The starting design is an antibody Fv that sits against a helix and nearby strands and loops of its target, an AbrB/MazE/SpoVT family DNA-binding domain-containing protein from Ignisphaera.

Target: MEQTLSKKIRVREVEVRRIIGKKNVKNKTYSYEYYTLSLNLYVPRNIVERYGYEFVVIRDEDKGIITLMPKKLAEEQGIISK

Starting design: VH: QVQLQESGPGLVKPSETLSLTCTVSGFSDPNYNAHWVRQAPGKGLEWLGVIFFGILTVYNTPFTSRLTISVDTSKNQFSLKLSSVTAADTAVYYCARVYYNAFVHWGQGTLVTVSS VL: EIVLTQSPDFQSVTPKEKVTITCRASQSVSSNLHWYQQKPDQSPKLLIKHASTLHSGIPSRFSGSGSGTDFTLTINSLEAEDAATYYCQQSKNMQLTFGQGTKLEIK

Computed backbone of the complex, before any changes:
């Protein structure tokens, strides 16, 4: 469910999934786990028209913040080199 | 037209915290990126750090334990705090903005002297 | 850390002469190298971005060249107003660094 906090700000709650996998190595089975987000995000048409289809994901592990933004915006702001 | 203006005390005592603000005007989204760069008298330019979108910070490695860059969105201001200053921190301090990796907009700079 | 070393540190030049300033990076920065001019008691001013692209409003006597580790700023016909200190800056990674500067004076 998306909530509107201001004229141009939307909020959507999402949930991390814990995935348990198994791998066979030399006839032994090992278990491992990892965490993922399954995101089917709507991207507003004006964002795609302005910035194109490519996005970057920035993980700040110290602050626990994950950011999605258009690649062209990240280049424009100096987060990544062109 | 983007304009940047640094402000803060010109004199700071050793061991105290240097605190500066950068007021931004003339654009629709003041929170995209804000850099701090300093220049000791008669010396070259030294990049200190950046804040992107008010939340993502990167600091020059020697400063990571002493430097804090933050945003006050209610005032359109970016802040610099540098703790435990010594005479080596005497410099002109600039706020600046990057566009496609180059520093396009610079403030006028403000001299901060660290002295007893 | 990517260190930028400029040459020369200082140059005294005659007006209308061609001036060349170099910047050498300690590792490849591709074309992520920018040039600035700073006059006394003024903020730096962007001249050249991405090694060779002239910034808007900068006179065409300024040009830049190079890629990788070796970069050159050229002033084709020096004018008196070009007396200043010049800095290169790399943006290959987020640890941004500047060269030590090259001071140009007019004879």
């Amino acid at each position: 469910m998306e909530q509107t906090l201001s004229k141009k700000i939307r909020v959507r709650e999402v949930e991390v999934r814990r995935i348990i996998g198994k791998k066979n190595v030399k006839n032994k089975t090992y278990s491992y786990e990892y965490y993922t987000l399954s995101l089917n995000l709507y991207v507003p048409r004006n964002i795609v028209e302005r910035y194109g289809y490519e996005f970057v994901v920035i993980r700040d592990e110290d602050k626990g913040i994950i950011t999605l933004m258009p690649k062209k915006l990240a280049e424009e702001q100096g987060i990544i080199s062109k | 037209q983007v304009q940047l203006q640094e402000s803060g005390p010109g004199l700071v005592k050793p061991s105290e915290t240097l605190s500066l603000t950068c007021t931004v005007s003339g654009f629709s989204d003041p929170n995209y990126n804000a850099h701090w760069v300093r220049q000791a008298p008669g010396k070259g330019l030294e990049w200190l750090g950046v804040i992107f979108f008010g939340i993502l910070t990167v600091y020059n490695t020697p400063f990571t334990s002493r430097l804090t860059i933050s945003v006050d969105t209610s005032k359109n201001q970016f802040s610099l705090k540098l703790s435990s200053v010594t005479a080596a921190d005497t410099a002109v301090y600039y706020c600046a903005r990057v566009y496609y990796n180059a520093f396009v907009h610079w403030g006028q700079g403000t001299l901060v002297t660290v002295s007893s | 850390e990517i260190v930028l070393t400029q040459s020369p540190d200082f140059q005294s030049v005659t007006p209308k002469e061609k001036v060349t300033i170099t910047c050498r990076a300690s590792q490849s920065v591709s074309s992520n190298l920018h040039w600035y001019q700073q006059k006394p008691d003024q903020s730096p001013k962007l001249l050249i971005k991405h090694a060779s692209t002239l910034h808007s409003g900068i006179p065409s006597r300024f040009s830049g060249s190079g890629s990788g580790t070796d970069f050159t700023l050229t002033i084709n016909s020096l004018e008196a107003e070009d007396a200043a200190t010049y800095y290169c800056q790399q943006s290959k990674n987020m640890q941004l660094t500047f060269g030590q500067g090259t001071k140009l004076e007019i004879k």

Heavy CDR-H2 covers a hydrophobic patch of target Ile58, Met69, Leu73 and Ile79. The other heavy loops meet the helix end at target Glu75 to Gln77, while light CDR-L3 reaches target Ile79 and Ser81. Numbering is sequential along each chain. All structures and rankings here come from prediction, not measurement. Each candidate is compared with the baseline, the best design so far.

## Candidate 1

Problem: Heavy Ala34 and Gly54 make no steady target contact. What do Ala34Val and Gly54Pro do?

Solution: The candidate ranks worse and is dropped. It yields no reliable pose, so contacts cannot explain why.

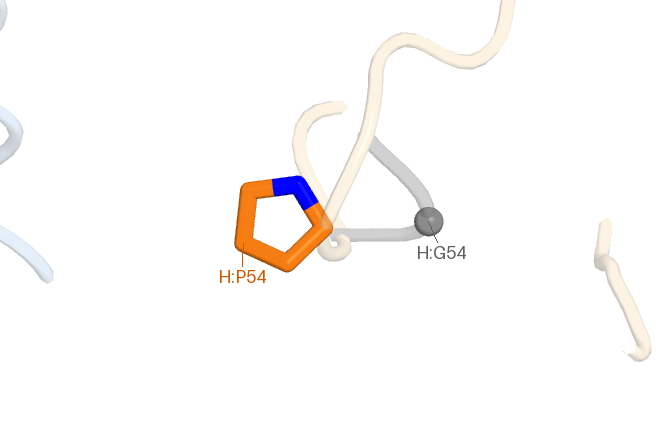
Heavy Gly54Pro, old side chain gray and new orange, with no target residue (blue in other close-ups) near enough to draw. Here and below, any dashes link polar atoms that lie close in one sampled model; the text follows the consensus of the predictions, so the two can differ.

## Candidate 2

Problem: Heavy Val98 grazes target Glu76 to Gly78, and heavy Asn101 hydrogen-bonds to the target Ile80 backbone. How do Val98Thr and Asn101Gly fare?

Solution: The pair ranks better and becomes the baseline. Both new residues only brush the target, and the Ile80 bond disappears. Glycine may let the loop settle more comfortably, but neither edit is tested alone.

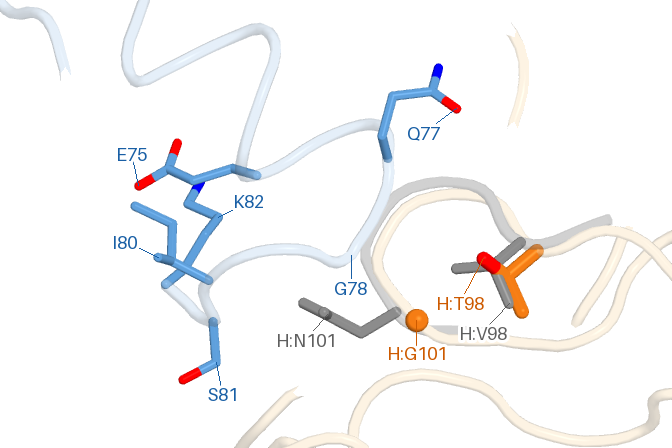
Heavy Asn101Gly and Val98Thr near target Gln77, Gly78 and Ile80.

## Candidate 3

Problem: Heavy Asn31 skims target Gln77, heavy Ile55 makes a backbone hydrogen bond to target Lys63, and light His55 has no steady contact. What about heavy Asn31His and Ile55Gly with light His55Gln?

Solution: This ranks better, and all three carry forward. Heavy His31 rests on target Leu73, and heavy Gly55 keeps the backbone bond, though heavy Thr57 loses its bond to Lys63. The added packing or glycine's flexibility may help.

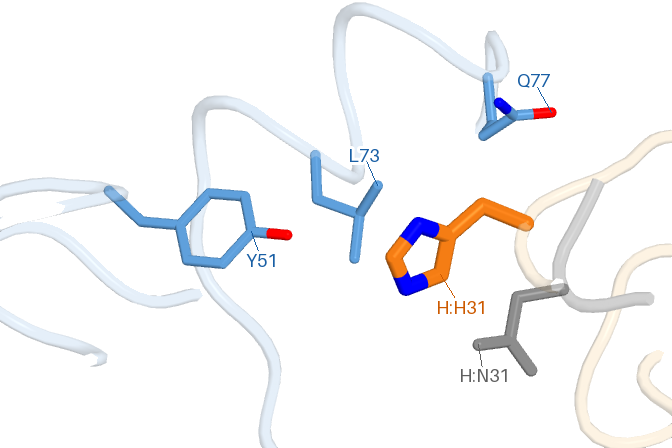
Heavy Asn31His near target Tyr51, Leu73 and Gln77.

## Candidate 4

Problem: Heavy Gly54 and Val58 lack steady contacts, while light Met94 lies against target Ile79. What follows from heavy Gly54Ile and Val58Ile with light Met94Phe?

Solution: The ranking is about level, so the baseline stays. Heavy Ile54 reaches target Thr67, Met69 and Ile79, but heavy Phe52 leaves target Gln77. Gains and losses may cancel.

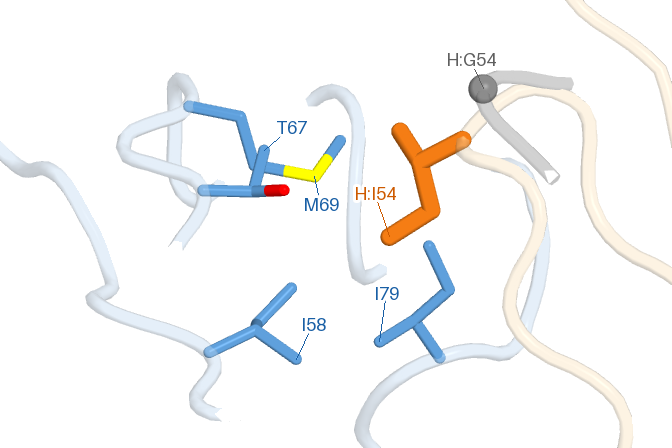
Heavy Gly54Ile near target Ile58, Thr67, Met69 and Ile79.

## Candidate 5

Problem: Light Ser31 has no steady partner. What if Ser31Thr accompanies light Met94Phe, at the contact with target Ile79?

Solution: The design ranks worse. Light Phe94 only grazes target Gly78 and Ile79, suggesting that a rigid ring fits less readily than flexible methionine.

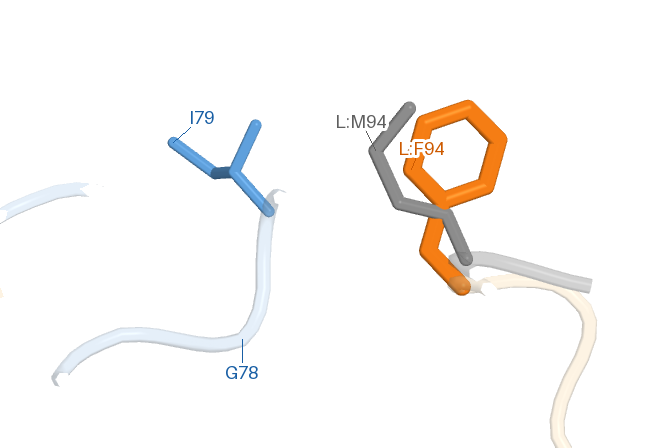
Light Met94Phe near target Gly78 and Ile79.

## Candidate 6

Problem: Heavy Phe52 covers target Gln77 to Ile79, while heavy Gly55 and light Lys92 make backbone bonds to target Lys63 and Ser81, respectively. How do heavy Phe52Tyr and Gly55Gln with light Lys92Thr compare?

Solution: They rank far worse. All those contacts persist and heavy Thr57 regains its bond, leaving the drop unexplained.

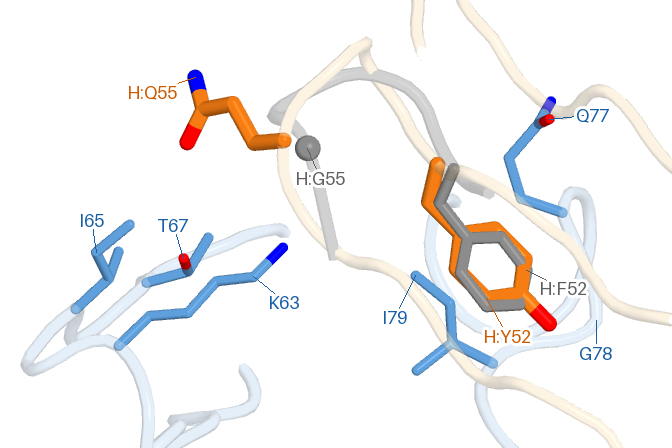
Heavy Phe52Tyr and Gly55Gln near target Lys63 and Gln77 to Ile79.

## Candidate 7

Problem: Heavy Phe52 lies over target Gln77 to Ile79. Heavy Tyr100 touches target Glu75, Glu76 and Lys82, bonding backbone to backbone with Glu76. What do Phe52Arg and Tyr100Thr bring?

Solution: The result ranks far worse, with no dependable pose. Removing two aromatic rings may sacrifice too much packing surface.

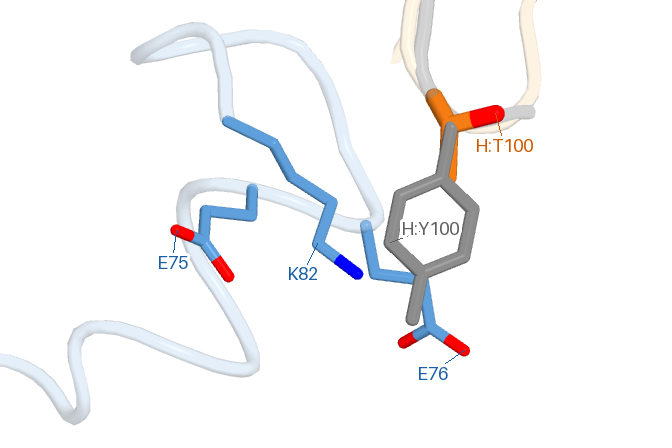
Heavy Tyr100Thr, laid onto the baseline pose, near target Glu75, Glu76 and Lys82.

## Candidate 8

Problem: The heavy Gly55 backbone bonds to target Lys63, and light Met94 meets target Ile79. What happens with heavy Gly55Leu and light Met94Tyr?

Solution: Together they rank far worse. Heavy Leu55 adds contact with target Ile65, but light Tyr94 has no steady partner and heavy Asn33 loses its bond to the target Gln77 backbone. These losses plausibly outweigh the new packing.

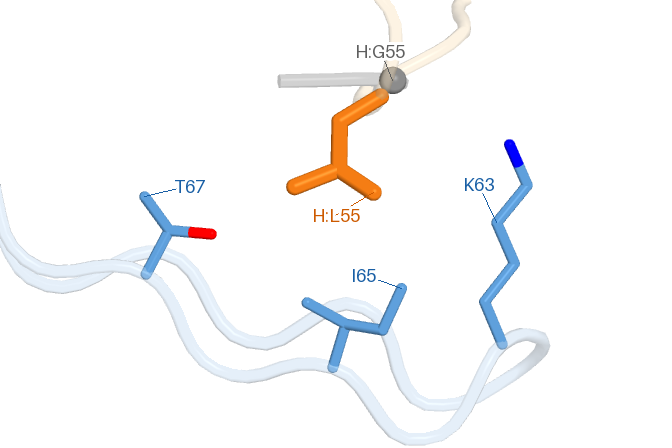
Heavy Gly55Leu near target Lys63, Ile65 and Thr67.

## Candidate 9

Problem: Heavy His31 leans on target Leu73, and heavy Tyr99 on target Glu76. Where do His31Leu and Tyr99Lys rank?

Solution: They rank far worse. Heavy Leu31 loses steady contact, and heavy Lys99 scarcely reaches Glu76 despite their opposite charges. Heavy Phe53 also leaves target Met69, Leu73 and Gln77, suggesting a wider disturbance along the helix.

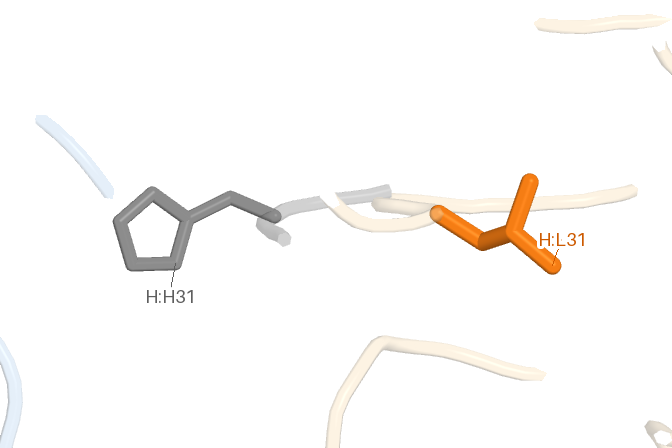
Heavy His31Leu, with the old binder laid onto the new pose and no target residue near enough to draw.

## Candidate 10

Problem: Heavy His31 touches target Leu73, heavy Gly101 has no steady contact, and light Asn32 brushes target Ser81 and Lys82. What about heavy His31Asp and Gly101Asn with light Asn32Tyr?

Solution: This combination ranks far worse and gives no trustworthy pose. Placing a charge beside hydrophobic Leu73 is one possible cause.

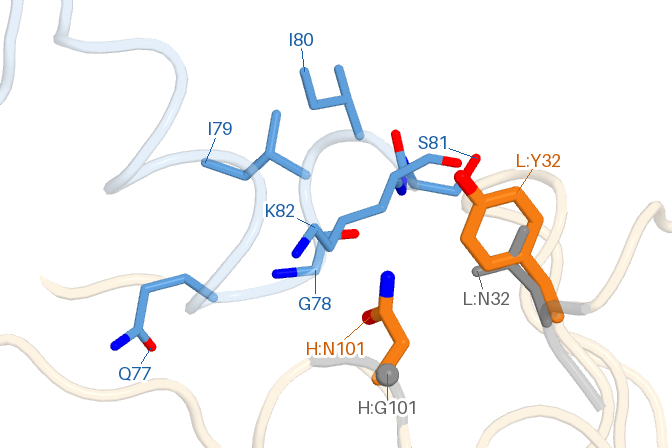
Light Asn32Tyr and heavy Gly101Asn, laid onto the baseline pose, near target Gln77 to Lys82.

## Candidate 11

Problem: Heavy His31 meets target Leu73, light Met94 meets target Ile79, and light Ser31 has no steady partner. How do heavy His31Asn and light Ser31Thr and Met94Leu fare?

Solution: The candidate ranks worse. Both packing contacts survive, so the contacts offer no clear reason.

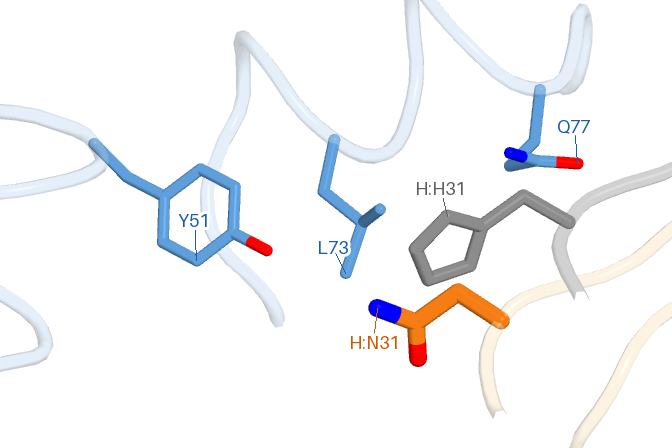
Heavy His31Asn near target Tyr51, Leu73 and Gln77.

## Candidate 12

Problem: Heavy Gly54 lacks steady contact, and the light Lys92 backbone bonds to target Ser81. What do heavy Gly54Ile and light Lys92Arg change?

Solution: The design ranks better and becomes the baseline. Heavy Ile54 settles against target Thr67 and Met69, while light Arg92 adds a second hydrogen bond to Ser81. Covering the strand with a hydrophobic side chain and securing the target's tail may both contribute.

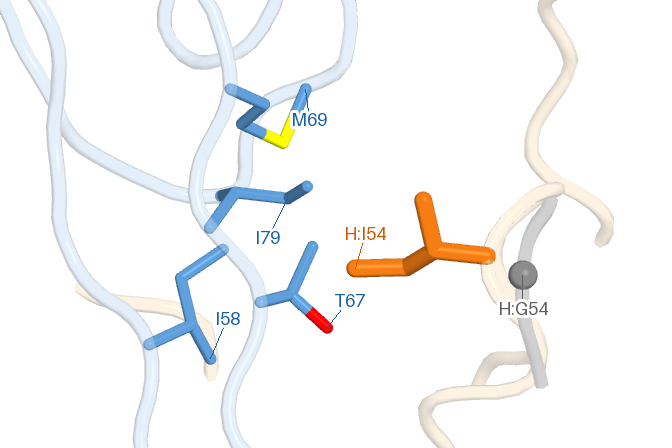
Heavy Gly54Ile beside target Ile58, Thr67, Met69 and Ile79.

## Candidate 13

Problem: Heavy Tyr99 touches target Glu76, and heavy Tyr100 touches both Glu75 and Glu76. What comes of Tyr99Phe and Tyr100Met?

Solution: The pair ranks about the same and is not kept. Packing and the backbone bond to Glu76 remain, and heavy Met100 also reaches target Lys82. Neither tyrosine hydroxyl appears essential.

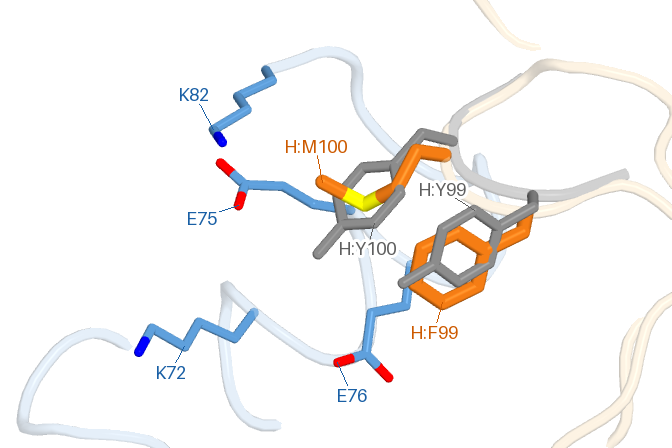
Heavy Tyr100Met and Tyr99Phe near target Lys72, Glu75, Glu76 and Lys82.

## Candidate 14

Problem: Heavy Phe52 spans target Gln77 to Ile79, and light Asn32 skims target Ser81 and Lys82. How do heavy Phe52His and light Asn32Lys compare?

Solution: They rank far worse. Heavy His52 bonds to the Gln77 backbone but leaves Gly78, and light Arg92 loses both bonds to Ser81. The new polar contact may be a poor trade for these.

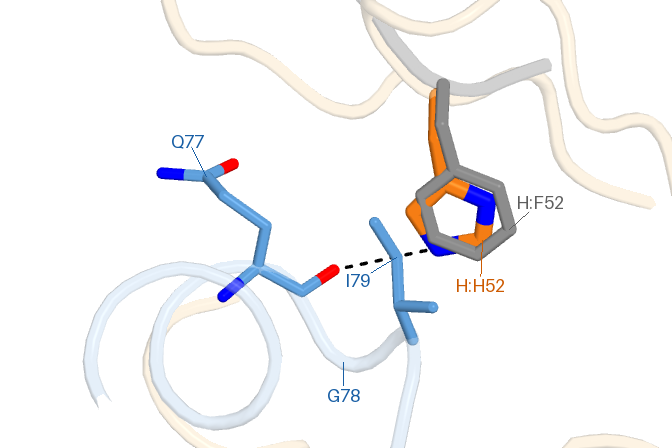
Heavy Phe52His near target Gln77, Gly78 and Ile79.

## Candidate 15

Problem: Heavy Phe52 covers target Gln77 to Ile79, heavy Phe53 covers target Met69, Leu73 and Gln77, and heavy Tyr99 meets target Glu76. What about Phe52Leu, Phe53Ile and Tyr99Phe?

Solution: The trio ranks far worse. Heavy Phe99 holds its contact, but heavy Leu52 retains only Ile79 and heavy Ile53 touches nothing steadily. Smaller aliphatic side chains probably cannot span this patch.

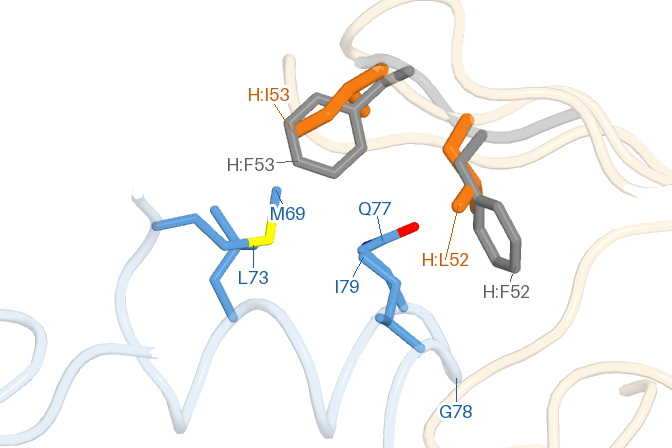
Heavy Phe52Leu and Phe53Ile near target Met69, Leu73 and Gln77 to Ile79.

## Candidate 16

Problem: Heavy Thr98 grazes target Glu76 and Gln77, while light Met94 rests on target Ile79. What follows from heavy Thr98Val and light Met94Phe?

Solution: This ranks far worse. Heavy Val98 still brushes Glu76 and light Phe94 still meets Ile79, so contacts explain little of the fall.

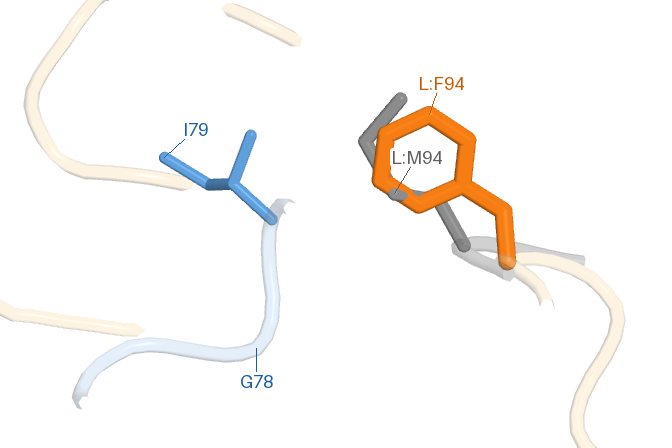
Light Met94Phe beside target Gly78 and Ile79.

## Candidate 17

Problem: Heavy His31 touches target Leu73, heavy Ile54 touches target Thr67 and Met69, and light Arg92 bonds to target Ser81. What do heavy His31Asn and Ile54Pro with light Arg92Lys do?

Solution: The candidate ranks far worse. Heavy Asn31 shifts to target Gln77, heavy Pro54 loses contact, and light Lys92 keeps only the backbone bond. Heavy Phe53 also leaves Met69 and Leu73, perhaps because proline distorts the loop.

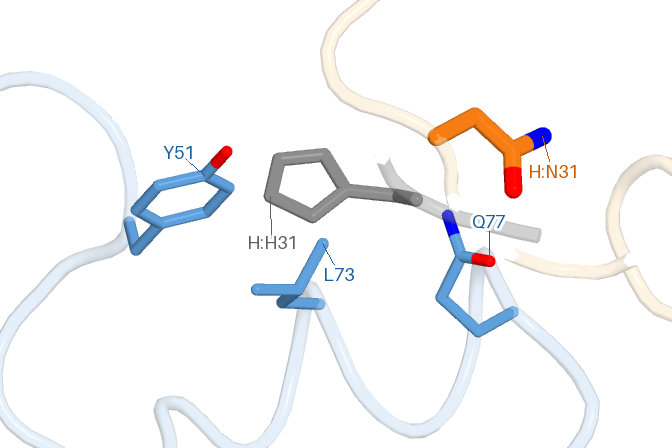
Heavy His31Asn beside target Tyr51, Leu73 and Gln77.

## What the target wants

Candidate 12 is the overall best and ranks far better than the start, with a moderately confident predicted interface. It carries heavy Asn31His, Gly54Ile, Ile55Gly, Val98Thr and Asn101Gly, plus light His55Gln and Lys92Arg.

Final design: VH: QVQLQESGPGLVKPSETLSLTCTVSGFSDPHYNAHWVRQAPGKGLEWLGVIFFIGLTVYNTPFTSRLTISVDTSKNQFSLKLSSVTAADTAVYYCARTYYGAFVHWGQGTLVTVSS VL: EIVLTQSPDFQSVTPKEKVTITCRASQSVSSNLHWYQQKPDQSPKLLIKHASTLQSGIPSRFSGSGSGTDFTLTINSLEAEDAATYYCQQSRNMQLTFGQGTKLEIK

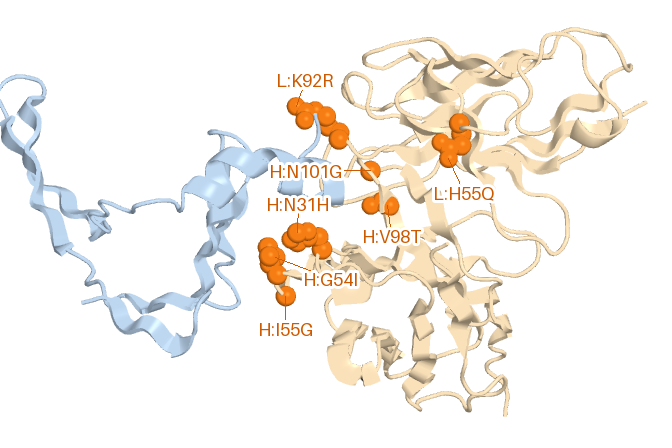
The final complex, target pale blue and binder pale orange, with side chains that differ from the start as orange spheres.

The predictions favor a hydrophobic center of heavy Phe52, Phe53 and Ile54 over target Thr67, Met69, Leu73 and Gln77 to Ile79. Around it, they favor heavy His31 against target Leu73, flexible light Met94 against target Ile79, and hydrogen bonds from heavy Asn33 to target Gln77 and from light Arg92 to target Ser81. Heavy 99 and 100 appear to need bulk against target Glu76, though not necessarily tyrosine. The best-ranked loops have glycine at heavy 55 and 101 and threonine at heavy 98.

The predictions argue against replacing either central phenylalanine, proline at heavy 54, leucine or aspartate at heavy 31, and rings at light 94. Because every candidate combines edits, each single-position preference remains an inference.